Designing an antibody Fv against the EH domain of Increased rDNA silencing protein 4

Target, the EH domain of Increased rDNA silencing protein 4 from Coccidioides immitis: ERKRYEEVWEANRGVARFGVMHDPNVDQKVIRKSLAYEDLVVDLVVRDIWSRSRLPQAELAKIWKLVSHDAVGMLSREEFVVGMWLIDQCLKGHGLPTNVPKSVWKSVQ

Starting Fv, with heavy (H:) and light (L:) chains each numbered sequentially: VH: QVQLVQSGAEVKKPGASVKVSCKAFGYTFTDSDIHWVRQAPGQGLEWVGWIDPNSGETNYAQKFQGRVTMTRDTSISTAYMELSRLRSDDTAVYYCARARPETNSLDIWGQGTMVTVSS VL: DIQMTQSPSSVSASVGDRVTIACRASESVAWFLNWYQQRPGKAPQLLIYAATRLQSGVPSRFSGSGSGTDFTLTINSLQPEDFATYYCQQFYSDPWTFGGGTKLEIK

This is the structural model for those sequences.
């Protein structure tokens, strides 16, 4: 199941790909930011993926709060995978935790 | 055909209580939360809270905690909001609105109930 | 509480104009944002949900864009019936909060 979630992340990461990575005139800070975005999934892409679960939007908001550590409107690989796992737990009838356990975070590293 | 119908306008004195009703038609009452939103004359919208008609669970904005009580009677598909210890700044139109779980947006609104608090 | 700031507070425009209304959240609300229209003397009506999705029955001249902290409502080809006040609203966190509103006046 972790592998399945990582495959979904891999298919959707880096949607805003940067053609500037090979441009010799581009600032190295811009290139560095571009590489950082390759591992992220944009919030509107996450919206479309997570809404397919048919979970209530209030539940999706709780899941986003549990996994998002940055205010940039994107999820990292680990954050997305844990979010998908939380969605799956909800679909199985389990409740959401108050916080995601550290052991769960370690399991997706 | 899907609609929320609210009770009529109320005039109250400071310190009194008011209870506004909101009757649902055309959908399964227990499938959606009922939110209450108020609007003072000439002002914007202010969220009061919600009730889950299935469980009776409520959540109130902190500003109203201790003064507002939201209830429902599922046998007549009706939600209620009671506001106590009224002040002149509680003068507003009070709306009920439905939020379906799949959008969590207020897609059906009642017509509003004017509550006037005057000495 | 998440503060929602709308700009401008009012705008005058002519029929046929393209109008944009901005909404900024004090912290990210991802896509958990709705837009409402309120005509004078009427209850609000839902226009846009999930930041960008048009509610059933709403004319296609309305569109929503943005996510995170910065959102825009756009009206293409303004009509006389669009004279109203527009509110953004977040449901990412309780309490739900609305923007202060943008009053659209016809020139």
């Amino acid at each position: 199941e972790r592998k399945r979630y990582e495959e979904v992340w891999e298919a959707n990461r880096g949607v805003a790909r940067f053609g500037v990575m090979h441009d010799p005139n581009v600032d190295q800070k811009v290139i560095r930011k571009s590489l950082a975005y390759e591992d992220l999934v944009v919030d509107l892409v996450v919206r479309d993926i997570w809404s397919r679960s048919r979970l209530p939007q209030a539940e999706l908001a709780k899941i986003w709060k549990l996994v998002s550590h940055d205010a940039v409107g994107m999820l990292s690989r680990e954050e997305f995978v844990v979010g998908m796992w939380l969605i799956d737990q909800c679909l199985k009838g389990h409740g959401l935790p108050t916080n995601v356990p550290k052991s769960v975070w370690k399991s997706v590293q | 055909q899907v609609q929320l119908v609210q009770s009529g306008a109320e005039v109250k004195k400071p310190g009194a209580s008011v209870k506004v009703s909101c009757k649902a038609f055309g959908y399964t009452f227990t499938d959606s939360d009922i939110h209450w939103v108020r609007q003072a004359p000439g002002q914007g919208l202010e969220w009061v809270g919600w009730i889950d008609p299935n469980s009776g669970e409520t959540n109130y904005a902190q500003k109203f905690q201790g003064r507002v009580t939201m209830t429902r009677d599922t046998s007549i598909s009706t939600a209620y909001m009671e506001l106590s210890r009224l002040r002149s700044d509680d003068t507003a139109v009070y709306y009920c609105a439905r939020a379906r779980p799949e959008t969590n947006s207020l897609d059906i609104w009642g017509q509003g109930t004017m509550v006037t608090v005057s000495s | 509480d998440i503060q929602m700031t709308q700009s401008p507070s009012s705008v005058s425009a002519s029929v046929g104009d393209r109008v944009t209304i901005a909404c900024r959240a004090s912290e990210s609300v991802a896509w958990f944002l709705n837009w409402y229209q309120q005509r004078p003397g009427k209850a609000p009506q839902l226009l846009i949900y999930a930041a960008t999705r048009l509610q059933s029955g709403v004319p296609s001249r309305f569109s929503g864009s943005g996510s995170g902290t910065d959102f825009t409502l756009t009206i293409n080809s303004l009509q006389p019936e669009d004279f109203a006040t527009y509110y953004c609203q977040q449901f990412y966190s309780d309490p739900w909060t609305f923007g202060g509103g943008t009053k659209l006046e016809i020139k």

All structures and shifts in binding here are predictions, not measurements.

1. Does L:Y92F do anything to predicted binding? Result: Not really, it is neutral, and the starting design remains the baseline. Either ring, in CDR-L3, rests against target W64 and K65, and the backbone hydrogen bond to K65 persists. The tyrosine hydroxyl therefore seems dispensable.

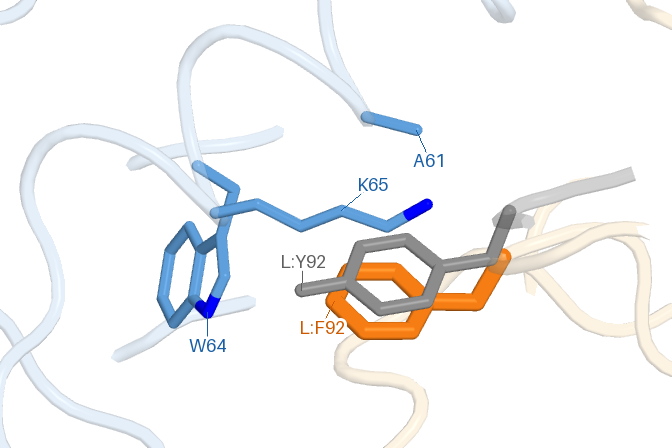
L:Y92F beside target A61, W64 and K65, with the old side chain gray, the new one orange and target residues blue. The close-ups each come from a single predicted structure, whose polar contacts are dashed; the discussion ignores those that don't recur across predictions.

2. Does H:N104Y/L:Y92M favour binding or disfavour it? Result: It is predicted to disfavour it heavily, so the baseline stays. H:N104 only grazes target Q57 and A58, while L:Y92 lies against target W64 and K65. The mutant cannot be placed reliably on the target, so contacts cannot show which change does the harm.

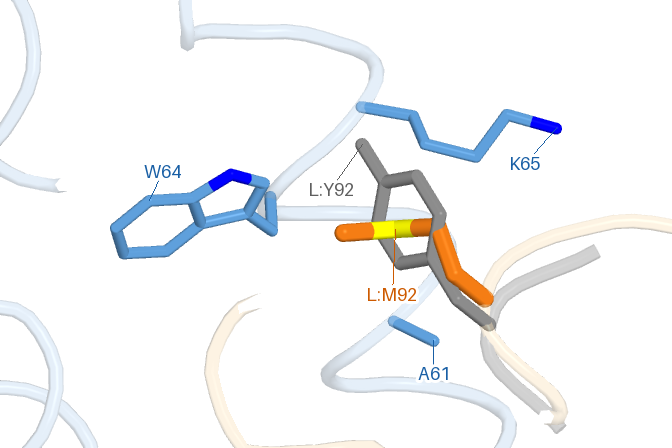
L:Y92M with target A61, W64 and K65.

3. Would swapping the baseline for L:Y92I/L:S93W improve predicted binding? Result: No, it is a setback. Isoleucine keeps the tyrosine's contacts, but tryptophan trades the serine's hydrogen bond to target K65 for packing. CDR-H3 also gains backbone bonds to target Q57 and A58 while leaving P56. Losing a polar partner for the lysine may matter, though neither change is tested alone.

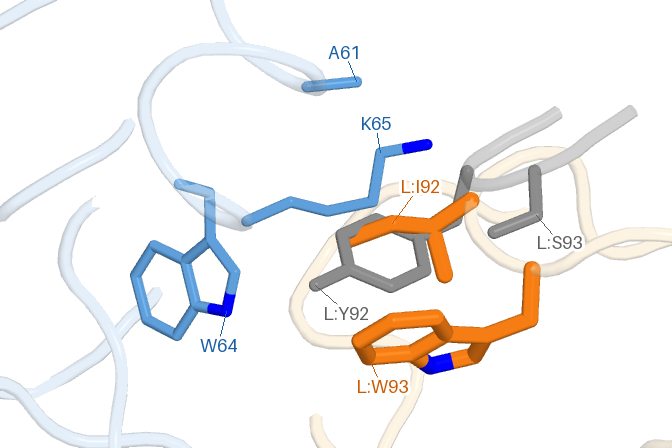
L:Y92I/L:S93W with target A61, W64 and K65.

4. Does L:F91Y/L:Y92A affect binding at all? Result: Yes, it greatly weakens predicted binding and is dropped. The ring at L:91 moves from target Q57 to A61, and L:A92 keeps only the backbone bond to target K65. L:W31 loses contact with target L60, and L:S93 its bond to target K65. Alanine may be too small to cover this surface, but the added hydroxyl at L:91 could also contribute.

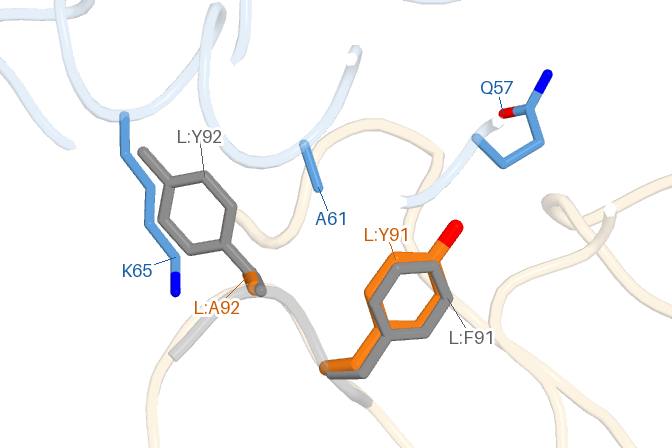
L:F91Y/L:Y92A with target Q57, A61 and K65, the old binder overlaid on the new pose.

5. Is H:P101K/L:T52E favourable or unfavourable for binding? Result: Very unfavourable in the prediction, leaving the baseline in place. L:E52 replaces a hydrogen bond to target R47 with a salt bridge. H:K101, however, gives up the proline's packing against target P56 and its backbone bond with Q57. Proline's rigidity may help shape CDR-H3, though the cost cannot be assigned to one change.

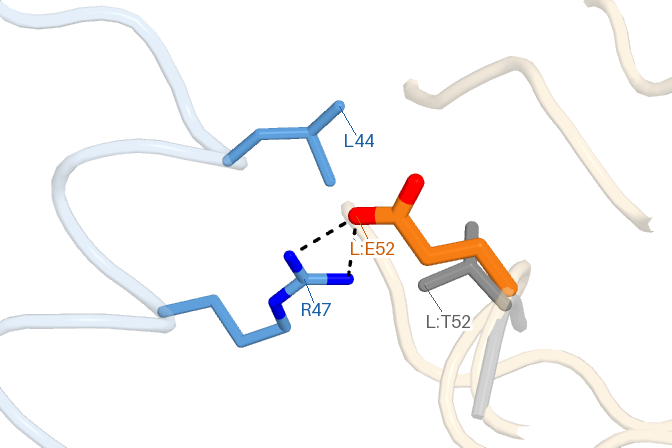
L:T52E with target L44 and R47.

6. Would L:A30L be an improvement on the baseline? Result: No, it is predicted to be a lateral move, and the baseline stands. In CDR-L1, alanine touches target W64, and leucine reaches D43 as well. Contacts appear elsewhere with target Q57 and N25, but L:W31 leaves target L60 and L:Y92 leaves target W64. These gains and losses may cancel.

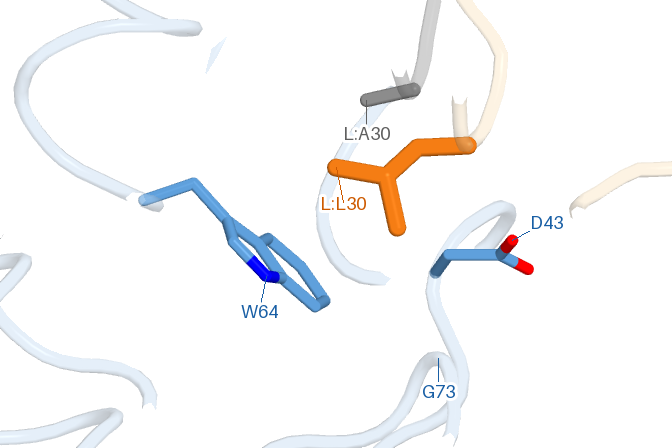
L:A30L with target D43, W64 and G73.

7. Does L:R53D/L:F91H make any difference to binding? Result: Yes, it slightly strengthens predicted binding and becomes the baseline. L:R53, in CDR-L2, forms a salt bridge with target D48 but crowds the like-charged target R47. Aspartate loses the bridge and only brushes R47. L:H91 largely withdraws from target Q57, which L:F32 now contacts. Relief of charge repulsion is a plausible cause, but the two changes are not separated.

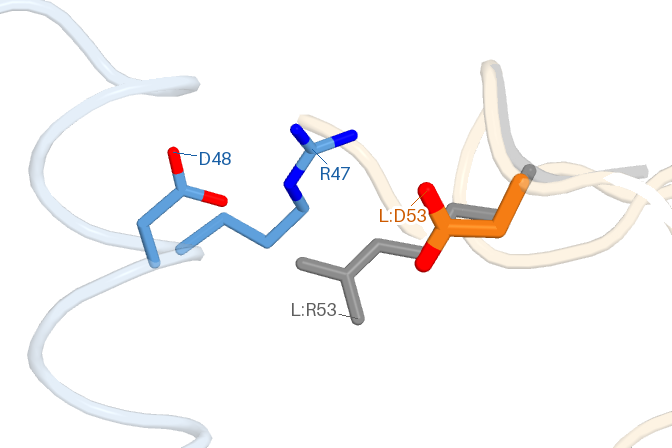
L:R53D with target R47 and D48.

8. Does L:W31D/L:Y92E help binding or hinder it? Result: It is predicted to hinder it severely and is discarded. In the baseline, L:W31 spans target D43, V46, R47, L60 and W64 and hydrogen-bonds to Q57, while L:Y92 covers target W64 and K65. The mutant has no dependable modelled position. Two carboxylates are probably poor substitutes for broad rings on this partly hydrophobic surface.

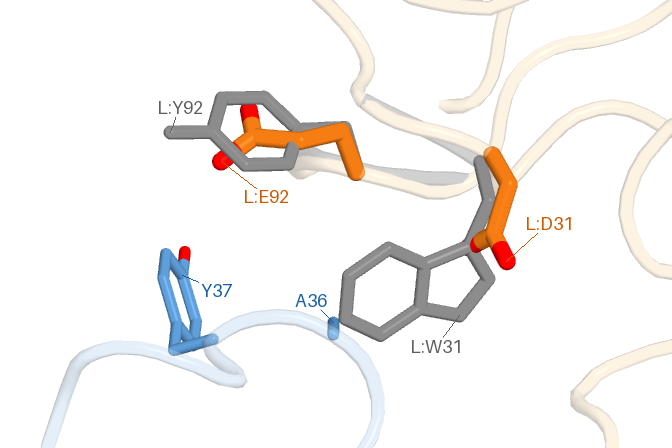
L:W31D/L:Y92E with target A36 and Y37, the old binder overlaid on the new pose.

9. Would trading the baseline for L:W31Q/L:F32N give a better binder? Result: No, the prediction is a major setback. The changes remove both the tryptophan and the ring lying against target Q57, L60 and A61, and the mutant's placement is uncertain. Neutral amides apparently cannot replace this aromatic pair, although each ring's share is unknown.

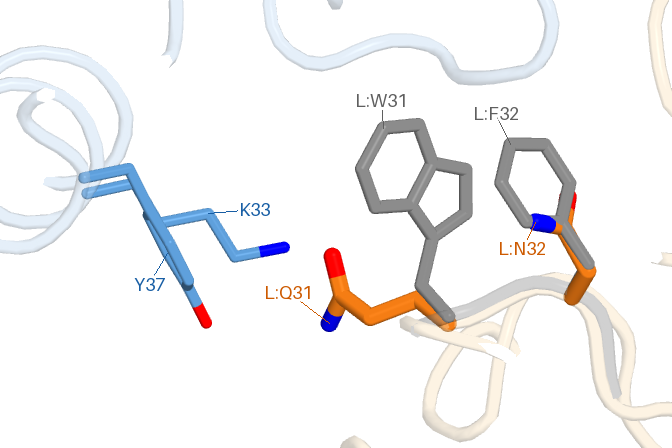
L:W31Q/L:F32N with target K33 and Y37, the old binder overlaid on the new pose.

10. Does L:A30H/L:T52E do anything to binding? Result: Yes, it weakens predicted binding, so the baseline holds. Histidine keeps alanine's contact with target W64, adds a hydrogen bond to it and reaches D43. Glutamate exchanges threonine's hydrogen bond for a salt bridge to target R47 and touches L44. These contacts do not explain the loss, though stripping water from polar groups may cost more than they return.

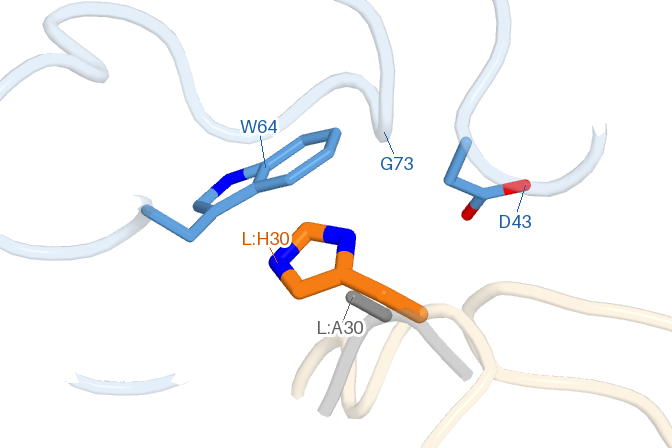
L:A30H with target D43, W64 and G73.

11. On the baseline carrying L:R53D/L:F91H, does L:A30L favour binding or disfavour it? Result: It favours predicted binding and is carried forward. Leucine again adds target D43 to alanine's contact with W64. L:Y92 shifts from target W64 to A61, and L:W31 leaves target L60. A larger nonpolar side chain plausibly suits the target tryptophan, but the same change is neutral in mutant 6, so its value appears to depend on the surrounding sequence.

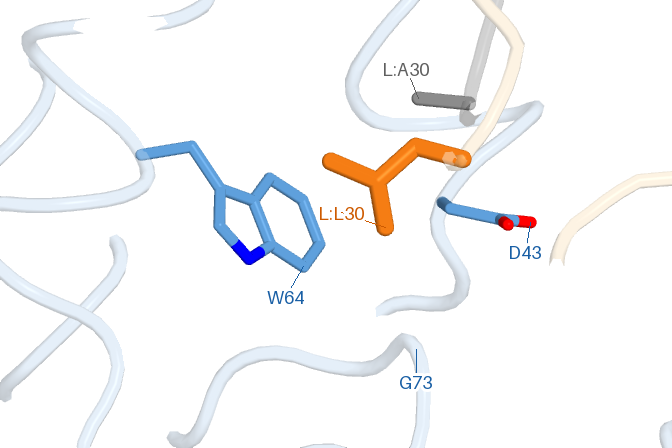
L:A30L with target D43, W64 and G73.

12. Would replacing the baseline with H:D52N/L:Y92F improve predicted binding? Result: Yes, it is an improvement, and both changes are kept. L:F92 matches tyrosine's packing against target A61 and K65 and its backbone bond to K65. H:52, in CDR-H2, makes no lasting target contact as either residue. The contacts leave the gain unexplained.

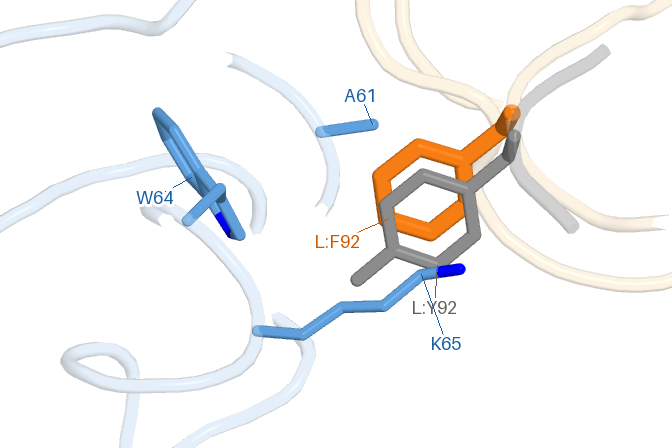
L:Y92F with target A61, W64 and K65.

13. Does the reversal L:F92Y alter binding at all? Result: Not really, it is computed to be neutral, and L:F92 stays. Contacts with target A61 and K65 are the same with either ring. Since the hydroxyl again makes little difference, the preceding gain probably comes from H:D52N, perhaps through an indirect effect on charge or loop shape.

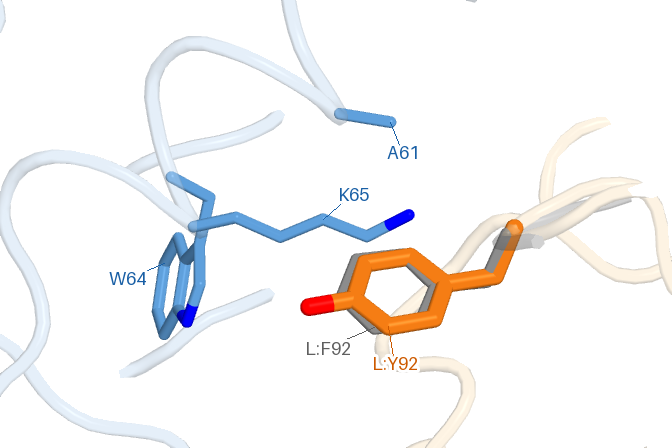
L:F92Y with target A61, W64 and K65.

14. Does H:P101N work for binding or against it? Result: Against it, according to the prediction, and it is not kept. Asparagine preserves the backbone hydrogen bond with target Q57 but loses proline's contact with target P56. This single change suggests that the proline ring matters, through packing, loop rigidity or both.

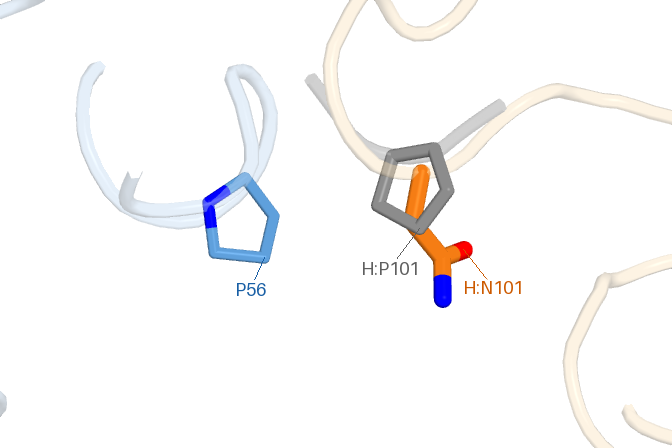
H:P101N with target P56.

The best design overall carries H:D52N/L:A30L/L:R53D/L:F91H/L:Y92F. It is predicted to bind far better than the starting Fv, and its interface is modelled with confidence.

Final sequence: VH: QVQLVQSGAEVKKPGASVKVSCKAFGYTFTDSDIHWVRQAPGQGLEWVGWINPNSGETNYAQKFQGRVTMTRDTSISTAYMELSRLRSDDTAVYYCARARPETNSLDIWGQGTMVTVSS VL: DIQMTQSPSSVSASVGDRVTIACRASESVLWFLNWYQQRPGKAPQLLIYAATDLQSGVPSRFSGSGSGTDFTLTINSLQPEDFATYYCQQHFSDPWTFGGGTKLEIK

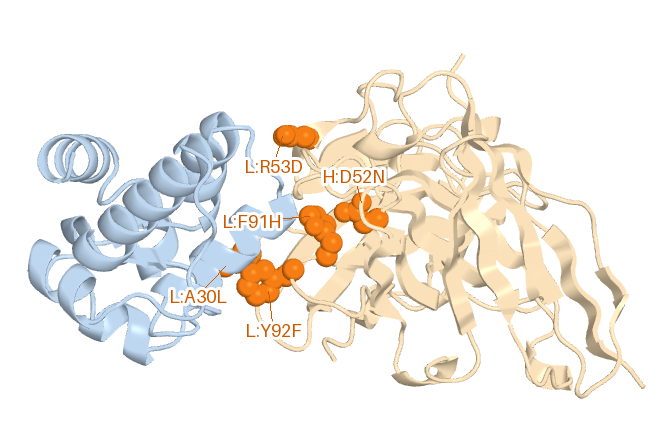
The whole final complex, with the target pale blue, the binder pale orange and side chains that differ from the start as orange spheres.

The predictions favour a binder that covers the target's helices mainly with its light chain. At the centre are two aromatics: L:W31 against target D43, V46, R47 and W64, and L:F32 against target Q57, L60 and A61. Leucine at L:30 suits target W64, at least alongside L:R53D/L:F91H, and either phenylalanine or tyrosine serves at L:92 beside target K65.

Around this core, small hydroxyl-bearing residues supply hydrogen bonds: L:T52 to target R47, L:S93 to target K65 and the untested L:S67 to target D43. In the heavy chain, the predictions favour proline at H:101 against target P56 and, apparently, asparagine at H:52.

They argue against polar replacements for the central aromatics, against removing H:P101 and, tentatively, against a positive charge beside target R47. Every mutant lacking a ring at L:92 or carrying L:T52E also fares worse, though each includes a second change. An added salt bridge or hydrogen bond is no guarantee of stronger predicted binding.